# A nanobody against a 2Fe-2S ferredoxin

The target, a 2Fe-2S ferredoxin from Nitriliruptoria: MTESNTHRVAGAASLAPGEVRLLELGGQRVCLARTDDDELFAVDDICSHEEESLSEGWLDGSCIECPAHNSVFDLRTGEALTLPATEPVRTYPVTTDGDDVLVTV

The starting nanobody, numbered sequentially like the target: QVQLQESGGGLVQPGGSLRLSCAASGSTITGKLVGWYRQAPGKQREPVAISLVSSRPNYAEPVKGRFTISRDNAQNKVYLQMNSLKPEDTAVYYCWLYDTKVSESSWGQGTQVTVSS

Modelled complex:
């Protein structure tokens, strides 16, 4: 049974630990991140403070830092942990399937 | 269960300095985010300074250049050096610990800082 909102990202399982990648899934910009602990996360790419790209930011453990104003978000929950952002970003379910990544938006 | 105990608050004149301390017990602060929030009368609690795991500390804009956070992982303590204090810094200051492995916060009971002439 195929889920209607699940996107297959071909070859994305090759994303290295410590790397982030911008995905475009059905018009939605998604930041895909693999942590140094080999965990895979998907969150909205647009920082909740300003329209800055999180995929251009920096990983710090299981958190990501926005490049413009240094807001830090928990990749697991989407919570904004530091100012200036105060609102969370959305998180998306993500799994691997062979060489591919499945993201549900 | 993490327990956080703040100390070092008090009354100080504008332009003065205070150093807050936070002693953690029940868990190590190593590998965790630790920091300070504050809550002024009639306002929401807000972040002040956050010590990240590997990146440089994050500071709220009004305190940049005046406040410095530091941590001592060996002694399980977090510090906030507050210089050039202003009346608008008056608030209860809370120690905060965030375990990113489980996405859970722990809070201290708060220490009052009052900046008044």
């Amino acid at each position: 049974m195929t889920e209607s909102n699940t996107h297959r990202v071909a070859g994305a399982a090759s994303l290295a630990p410590g790397e982030v990648r911008l995905l475009e899934l059905g018009g939605q910009r998604v930041c895909l991140a693999r942590t140094d602990d080999d965990e895979l996360f998907a969150v909205d790419d647009i920082c909740s403070h300003e329209e800055e790209s999180l995929s251009e930011g920096w990983l710090d453990g299981s958190c990501i830092e926005c490049p413009a104003h240094n807001s830090v978000f928990d990749l697991r929950t989407g919570e904004a942990l530091t100012l200036p952002a105060t609102e969370p970003v959305r998180t998306y379910p993500v799994t691997t399937d062979g060489d591919d990544v499945l993201v549900t938006v | 269960q993490v327990q956080l105990q703040e100390s070092g608050g008090g009354l100080v004149q504008p332009g003065g300095s205070l150093r807050l301390s936070c002693a953690a017990s029940g868990s190590t602060i190593t590998g965790k985010l630790v920091g300070w929030y504050r809550q002024a009368p009639g306002k929401q609690r807000e972040p002040v300074a956050i010590s990240l795991v590997s990146s440089r500390p994050n500071y709220a804009e009004p305190v940049k250049g005046r406040f410095t956070i530091s941590r001592d992982n060996a002694q399980n303590k977090v510090y906030l050096q507050m210089n050039s204090l202003k009346p608008e810094d008056t608030a209860v200051y809370y120690c905060w610990l965030y375990d990113t492995k489980v996405s859970e916060s722990s809070w201290g009971q708060g220490t009052q800082v009052t900046v008044s002439s």

Structures and outcomes alike were computed, so every verdict is a prediction untested by assay.

## The CDR loops and the target's acidic strands

When the binder carried p.Leu52Ile/p.Ser103Val, its predicted affinity fell sharply from that of the starting design, the first reference. In CDR2, Leu52 had rested against the target's Val72, while Ser103 in CDR3 had hydrogen-bonded to the target's Asp74. Valine could not supply that bond, but the variant had no reliable model to show which swap mattered.

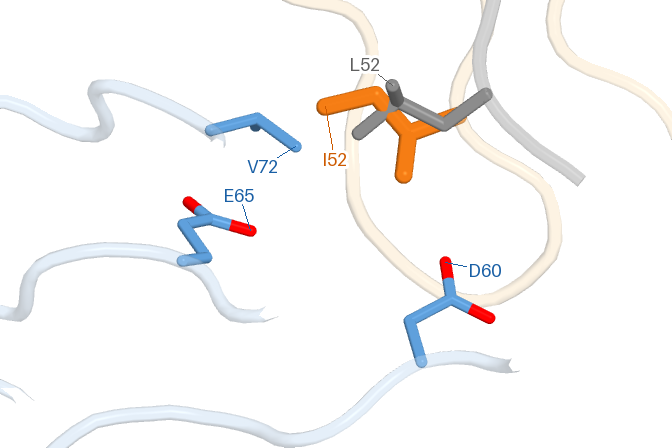
The p.Leu52Ile swap near Asp60, Glu65 and Val72, with the old side chain gray, the new one orange and target residues blue. Dashes in these pictures mark polar contacts in a single prediction; only those that persist from model to model count as bonds in the text.

With p.Lys101Gln/p.Ser103Trp applied, predicted binding was greatly reduced, and the complex could not be modelled convincingly. Glutamine lacked the charge behind the salt bridge from Lys101 in CDR3 to the target's Asp37, and tryptophan may have been too bulky for the serine's place.

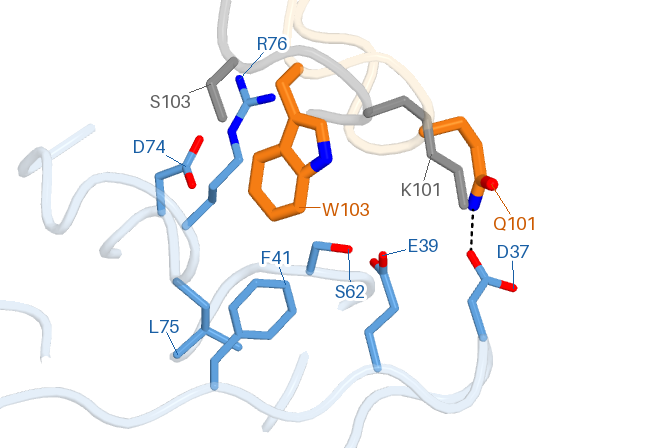
The p.Lys101Gln/p.Ser103Trp swaps near the target's Asp37, Asp74 and Arg76.

Incorporating p.Leu33Phe/p.Ser55Ile scarcely altered predicted affinity, and the reference stood. In CDR1, Leu33 had only grazed the target's Leu81, whereas phenylalanine packed against it, Asp60 and Cys63. In CDR2, Ile55 lay against the target's Trp58, Asp60 and Glu65, where serine had made little contact. The binder's Leu52 lost its contact with Val72, perhaps offsetting these gains.

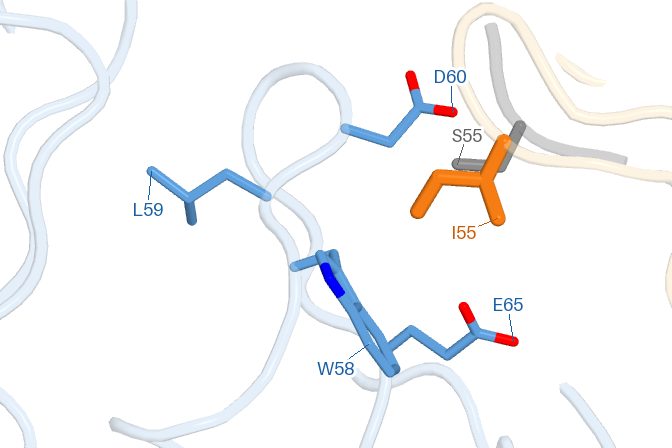
The p.Ser55Ile swap beside the target's Trp58, Leu59, Asp60 and Glu65.

As for p.Arg56Asn/p.Ser103Phe, the binder was predicted to bind far worse, with no dependable placement. Arg56 in CDR2 had formed a salt bridge with the target's Glu65 and a hydrogen bond with Asn70. The swaps removed both its charge and the hydroxyl of Ser103, and either loss could have been responsible.

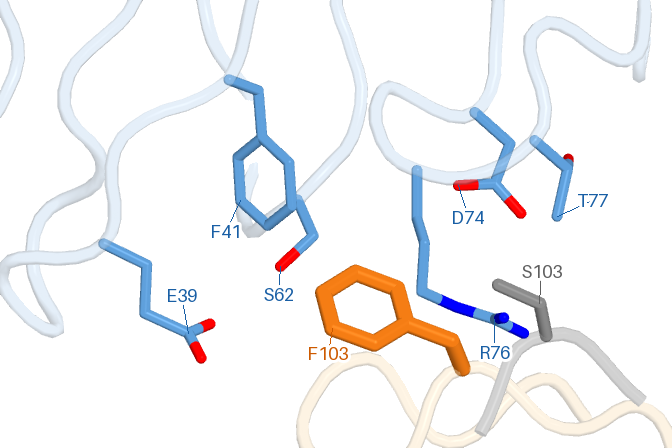
The p.Ser103Phe swap near the target's Ser62, Asp74 and Arg76.

Once the binder carried p.Leu33Phe/p.Ser54Arg, its predicted affinity rose, and this variant became the reference. Phe33 spread across the target's Asp60, Cys63, Val72 and Leu81, a largely nonpolar patch that plausibly suited a broad ring. In CDR2, Ser54 had bonded through its backbone to the target's Asp60, while Arg54 bonded to the backbone of Leu59. Since Phe33 had brought no net gain alongside Ile55, it could not take sole credit.

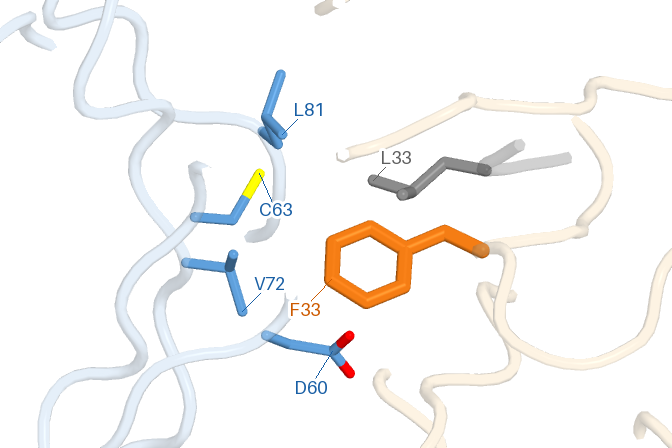
The p.Leu33Phe swap among the target's Asp60, Cys63, Val72 and Leu81.

With p.Gly31Ser/p.Ser103Pro applied, modelled binding was much weaker, and no credible arrangement emerged. Gly31 in CDR1 had merely brushed the target's Asp60, but Ser103 in the reference bonded to its Asp74 and Arg76. Proline, which lacks a hydroxyl and constrains the backbone, was the likelier cause.

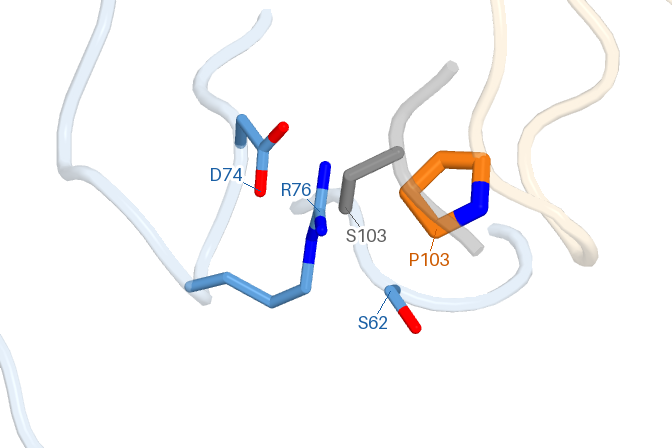
The p.Ser103Pro swap beside the target's Ser62, Asp74 and Arg76.

## CDR2 between the target's Asn70 and Asp60

Incorporating p.Asn58Ile/p.Val102Ile reduced predicted affinity. The binder's Asn58 had hydrogen-bonded to the target's Asn70 and the backbone of Leu83, while isoleucine only packed against Asn70 and Thr82. Position 102 in CDR3 stayed at the fringe of the target's Arg76, so the missing amide seemed the better explanation.

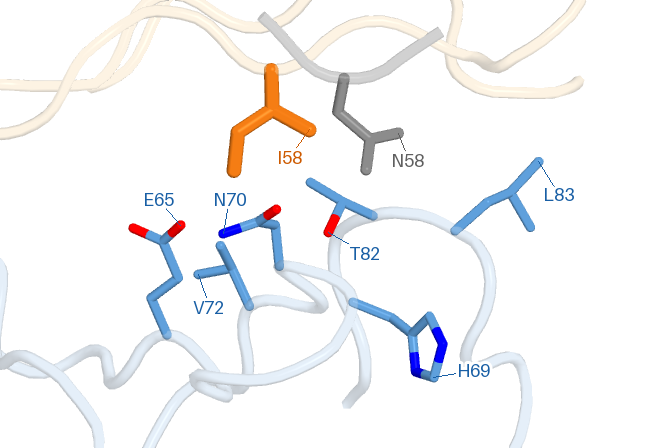
The p.Asn58Ile swap near the target's Asn70, Thr82 and Leu83.

As for p.Val53Lys/p.Arg56Thr, the binder ended up binding much worse in the prediction. Lys53 in CDR2 lay against the target's Asp60 as valine had, without forming a salt bridge. Arg56 had by then been bonding through its backbone to the target's Asn70, but threonine kept no stable contact. The binder's Asn58 also lost a bond to Asn70, and Lys101 its bridge to Asp37, suggesting a wider disturbance.

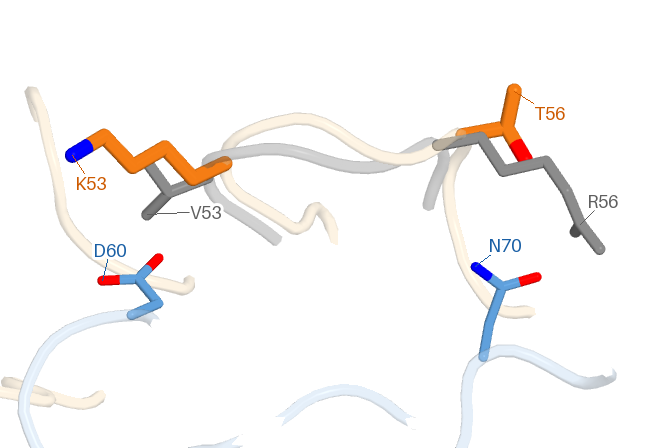
The p.Val53Lys/p.Arg56Thr swaps with the target's Asp60 and Asn70.

When the binder carried p.Val53Asn/p.Arg54Lys, its computed affinity rose, and both swaps entered the reference. Asn53 kept valine's packing on the target's Asp60 and added a hydrogen bond, an amide being a natural partner for a carboxylate. Lys54 preserved the bond to the target's Leu59 backbone and also lay against Trp58. Either swap could have helped, as could a new bond from the binder's Thr100 to Asp60.

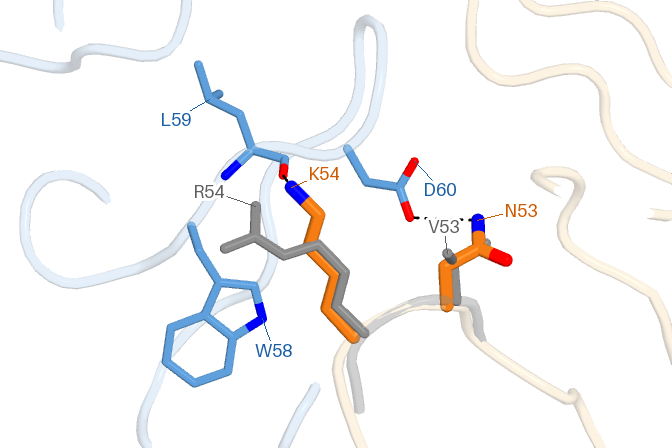
The p.Val53Asn/p.Arg54Lys swaps along the target's Trp58, Leu59 and Asp60.

## CDR3 and CDR2 around the target's Asp60–Cys63 turn

With p.Thr100Asn/p.Lys101Arg applied, predicted binding was enhanced, and this CDR3 variant became the reference. Asn100 retained threonine's hydrogen bonds to the target's Asp60 and Ser62, though not its packing on Cys63. Arg101 kept the salt bridge to the target's Asp37 and the backbone bond to Arg76, and added a backbone bond to Ser62. The pair may have seated the loop more securely.

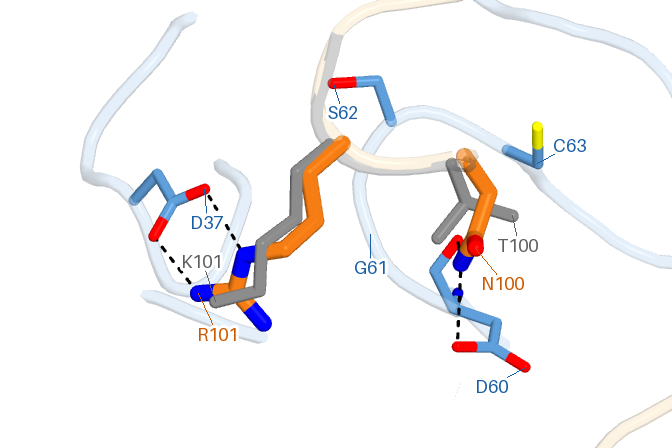
The p.Thr100Asn/p.Lys101Arg swaps near the target's Asp37, Asp60, Gly61, Ser62 and Cys63.

Incorporating p.Asn53His/p.Ser55Tyr cut predicted affinity steeply. His53 made the same contacts as asparagine with the target's Asp60. Tyr55 exchanged serine's hydrogen bond to the target's Glu65 for backbone partners and extensive packing from Trp58 to Val72. Meanwhile the binder's Phe33 lost touch with Asp60 and Val72, and Ile50 with Thr82, so the added bulk may have displaced existing contacts.

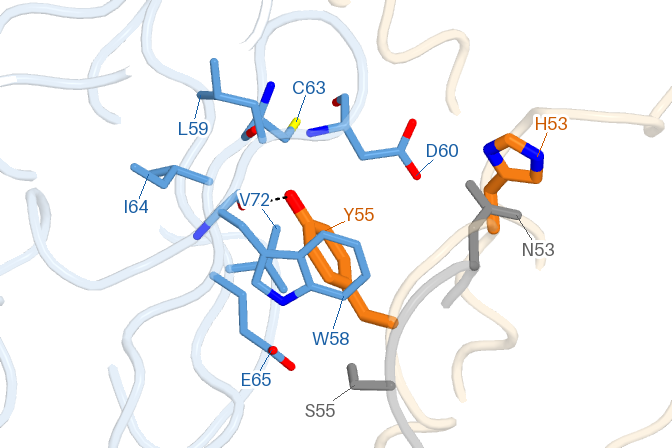
The p.Asn53His/p.Ser55Tyr swaps near the target's Trp58, Asp60, Glu65 and Val72.

## The target's Val72–Arg76 stretch and its surroundings

As for p.Tyr98Met/p.Val102Glu, the binder was expected to bind far more weakly. Met98 in CDR3 still packed on the target's Leu81 but could not reproduce tyrosine's hydrogen bond to Asp74. Like valine, Glu102 only skimmed the target's Arg76, and its unpaired charge near an acidic surface may have added to the cost.

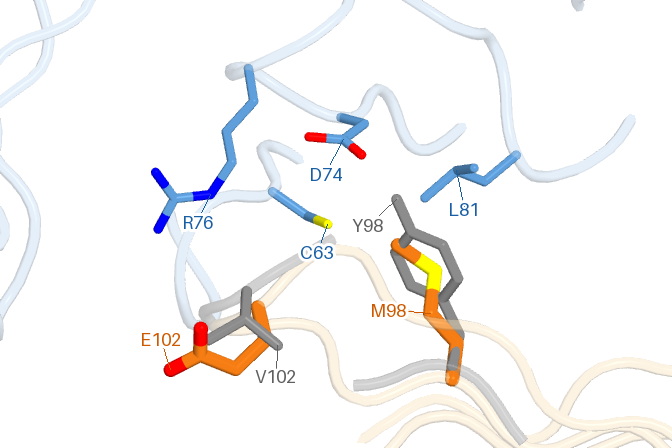
The p.Tyr98Met/p.Val102Glu swaps with the target's Cys63, Asp74, Arg76 and Leu81.

When the binder carried p.Leu52Ser/p.Val102Asp, its modelled affinity dropped heavily. Serine gave up leucine's nonpolar contact with the target's Val72, and the binder's Arg56 and Asn58 each lost a bond to Asn70, suggesting that leucine had helped position CDR2. Asp102 remained marginal to the target's Arg76, though its charge may also have mattered.

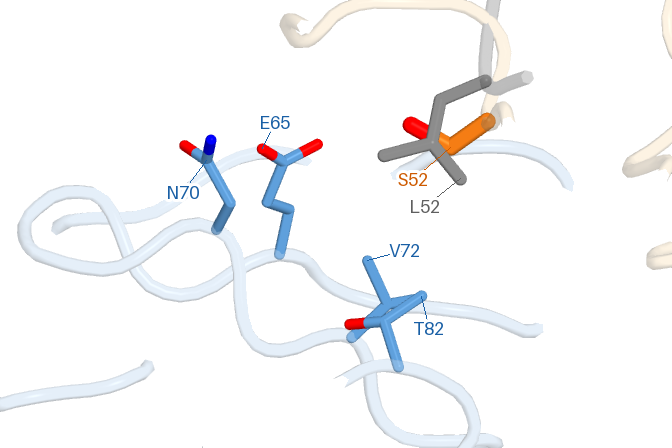
The p.Leu52Ser swap near the target's Glu65, Asn70, Val72 and Thr82.

With p.Asn53Tyr/p.Val102Asp applied, predicted binding was severely reduced. Tyr53 held the target's Asp60 only through its own backbone, losing asparagine's side-chain bond and packing, and the binder's Lys54 left Trp58. Asp102 had no lasting contact. Every variant with an acid at 102 had fared badly, but always with a second swap that could share the blame.

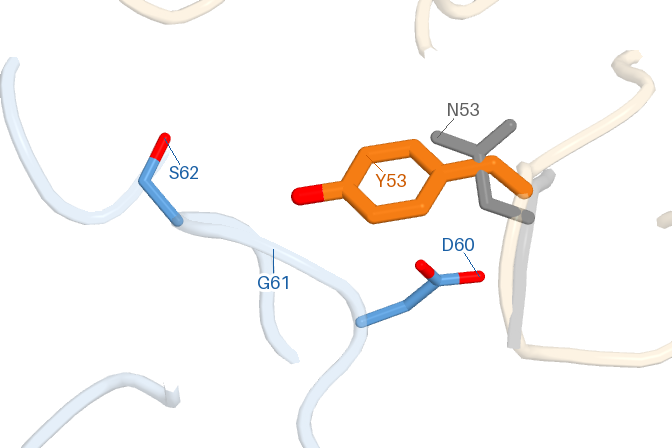
The p.Asn53Tyr swap near the target's Asp60, Gly61 and Ser62, with the old binder laid onto the new pose.

Incorporating p.Lys54His/p.Arg101Asn lowered predicted affinity. His54 still touched the target's Asp60 but lacked lysine's contacts with Trp58 and the Leu59 backbone. Asn101 kept its backbone bonds to the target's Ser62 and Arg76 but lost the salt bridge to Asp37. Both swaps gave up a long, positive side chain that had probably suited this acidic target.

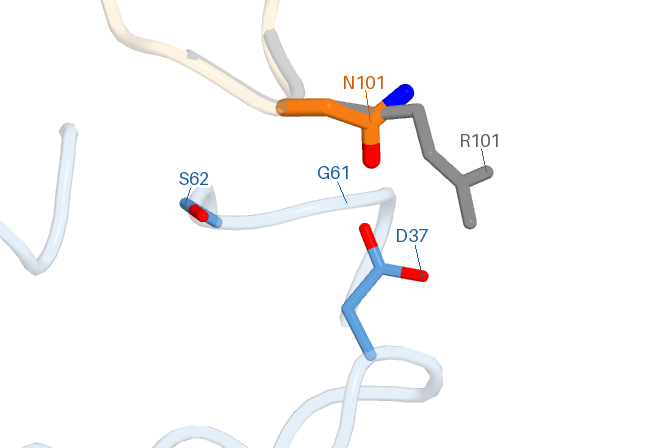
The p.Arg101Asn swap near the target's Asp37, Gly61 and Ser62.

As for p.Ile50Leu/p.Leu52Gly, the binder ended up with far poorer predicted binding. Leu50 in CDR2 kept isoleucine's contact with the target's Thr82 and also reached Leu81. Glycine left nothing to pack against the target's Val72, and the binder's Phe33 slipped off Leu81. A new salt bridge from Lys54 to the target's Asp36 apparently could not compensate.

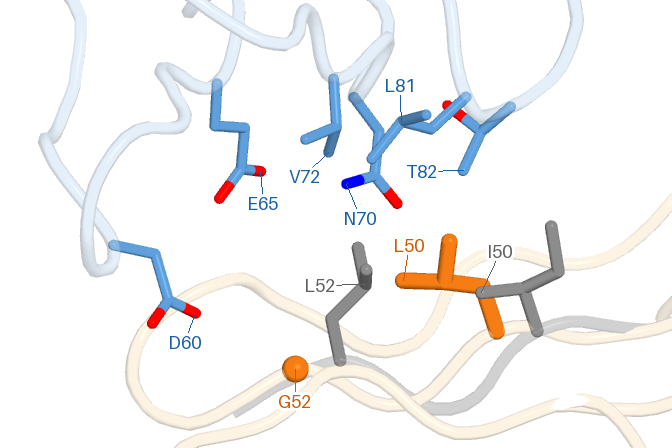
The p.Ile50Leu/p.Leu52Gly swaps near the target's Val72, Leu81 and Thr82.

## The CDR1 edge and the CDR3 loop

When the binder carried p.Gly31Ser/p.Val102Ile, its predicted affinity held roughly steady, and the reference was retained. As before, position 31 only grazed the target's Asp60, and position 102 its Arg76. This tolerance suggested that Pro103 and Ile58, the earlier partners of these swaps, had caused the losses in those variants.

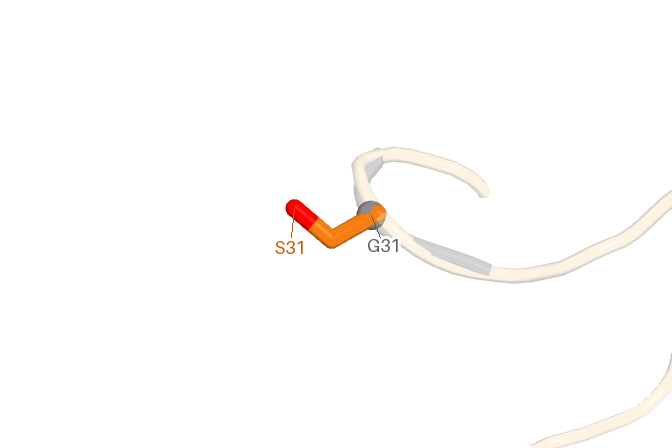
The p.Gly31Ser swap, with no target residue close enough to be drawn.

With p.Gly31Asn/p.Asn100Ile applied, computed binding was reduced. Asn31 lost even glycine's faint contact with the target's Asp60. Ile100 kept the backbone pairing with the target's Ser62 but replaced the hydrogen bonds to Asp60 with packing on Asp60, Gly61 and Cys63. Nonpolar contact was probably a poor substitute beside a carboxylate.

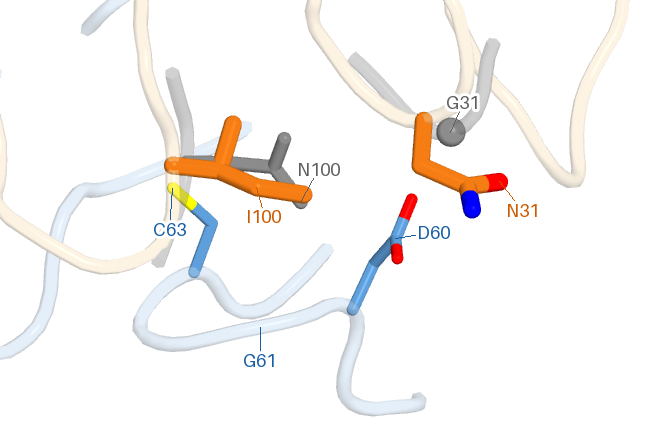
The p.Gly31Asn/p.Asn100Ile swaps with the target's Asp60, Gly61 and Cys63.

Incorporating p.Asn53Asp/p.Ser103Ile greatly diminished predicted affinity and left no trustworthy model. Aspartate put a negative charge where asparagine had bonded to the target's Asp60, inviting repulsion. Isoleucine removed the hydroxyl at a position that had bonded to the target's Asp74 and Arg76. Either could have been disruptive.

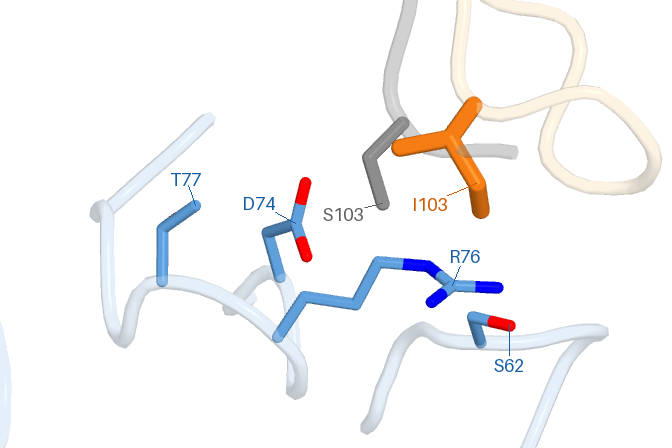
The p.Ser103Ile swap near the target's Ser62, Asp74, Arg76 and Thr77.

## The whole interface

The best design carried p.Leu33Phe/p.Val53Asn/p.Ser54Lys/p.Thr100Asn/p.Lys101Arg relative to the start. Its interface was modelled with confidence, and it was predicted to bind far better than the starting nanobody.

Its sequence: QVQLQESGGGLVQPGGSLRLSCAASGSTITGKFVGWYRQAPGKQREPVAISLNKSRPNYAEPVKGRFTISRDNAQNKVYLQMNSLKPEDTAVYYCWLYDNRVSESSWGQGTQVTVSS

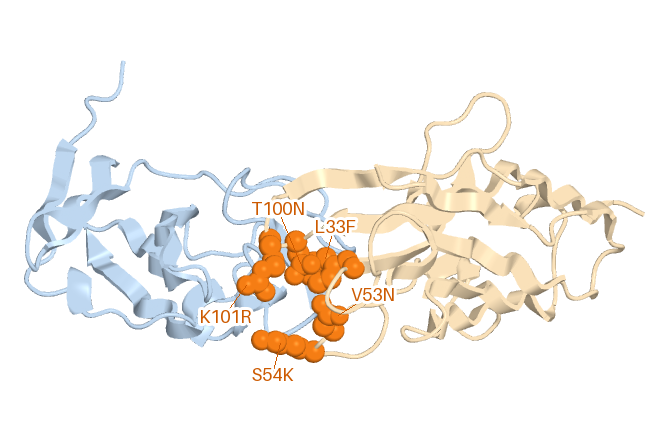
The final complex, with the target pale blue, the binder pale orange and side chains that differ from the start as orange spheres.

Although swaps were only ever tested in pairs, the predictions favored a nonpolar center, with the binder's Phe33 and Leu52 over the target's Val72, Ile50 on Thr82 and the framework's Pro47 on Leu83. Around it they favored neutral hydrogen-bonding side chains: Asn53 and Asn100 for the target's Asp60, Ser55 for Glu65, Asn58 for Asn70, and Tyr98 and Ser103 for Asp74. Long, positive side chains suited binder position 54, beside the target's Trp58, and position 101, opposite Asp37. Arg56 also seemed worth keeping near the target's Asn70.

The predictions disfavored replacing Ser103, since every such variant lacked a reliable model. They also weighed against shrinking Leu52, placing aromatic rings at binder positions 53 and 55 or acids at 53 and 102, and trading the hydrogen bonds at 58, 98 and 100 for nonpolar packing.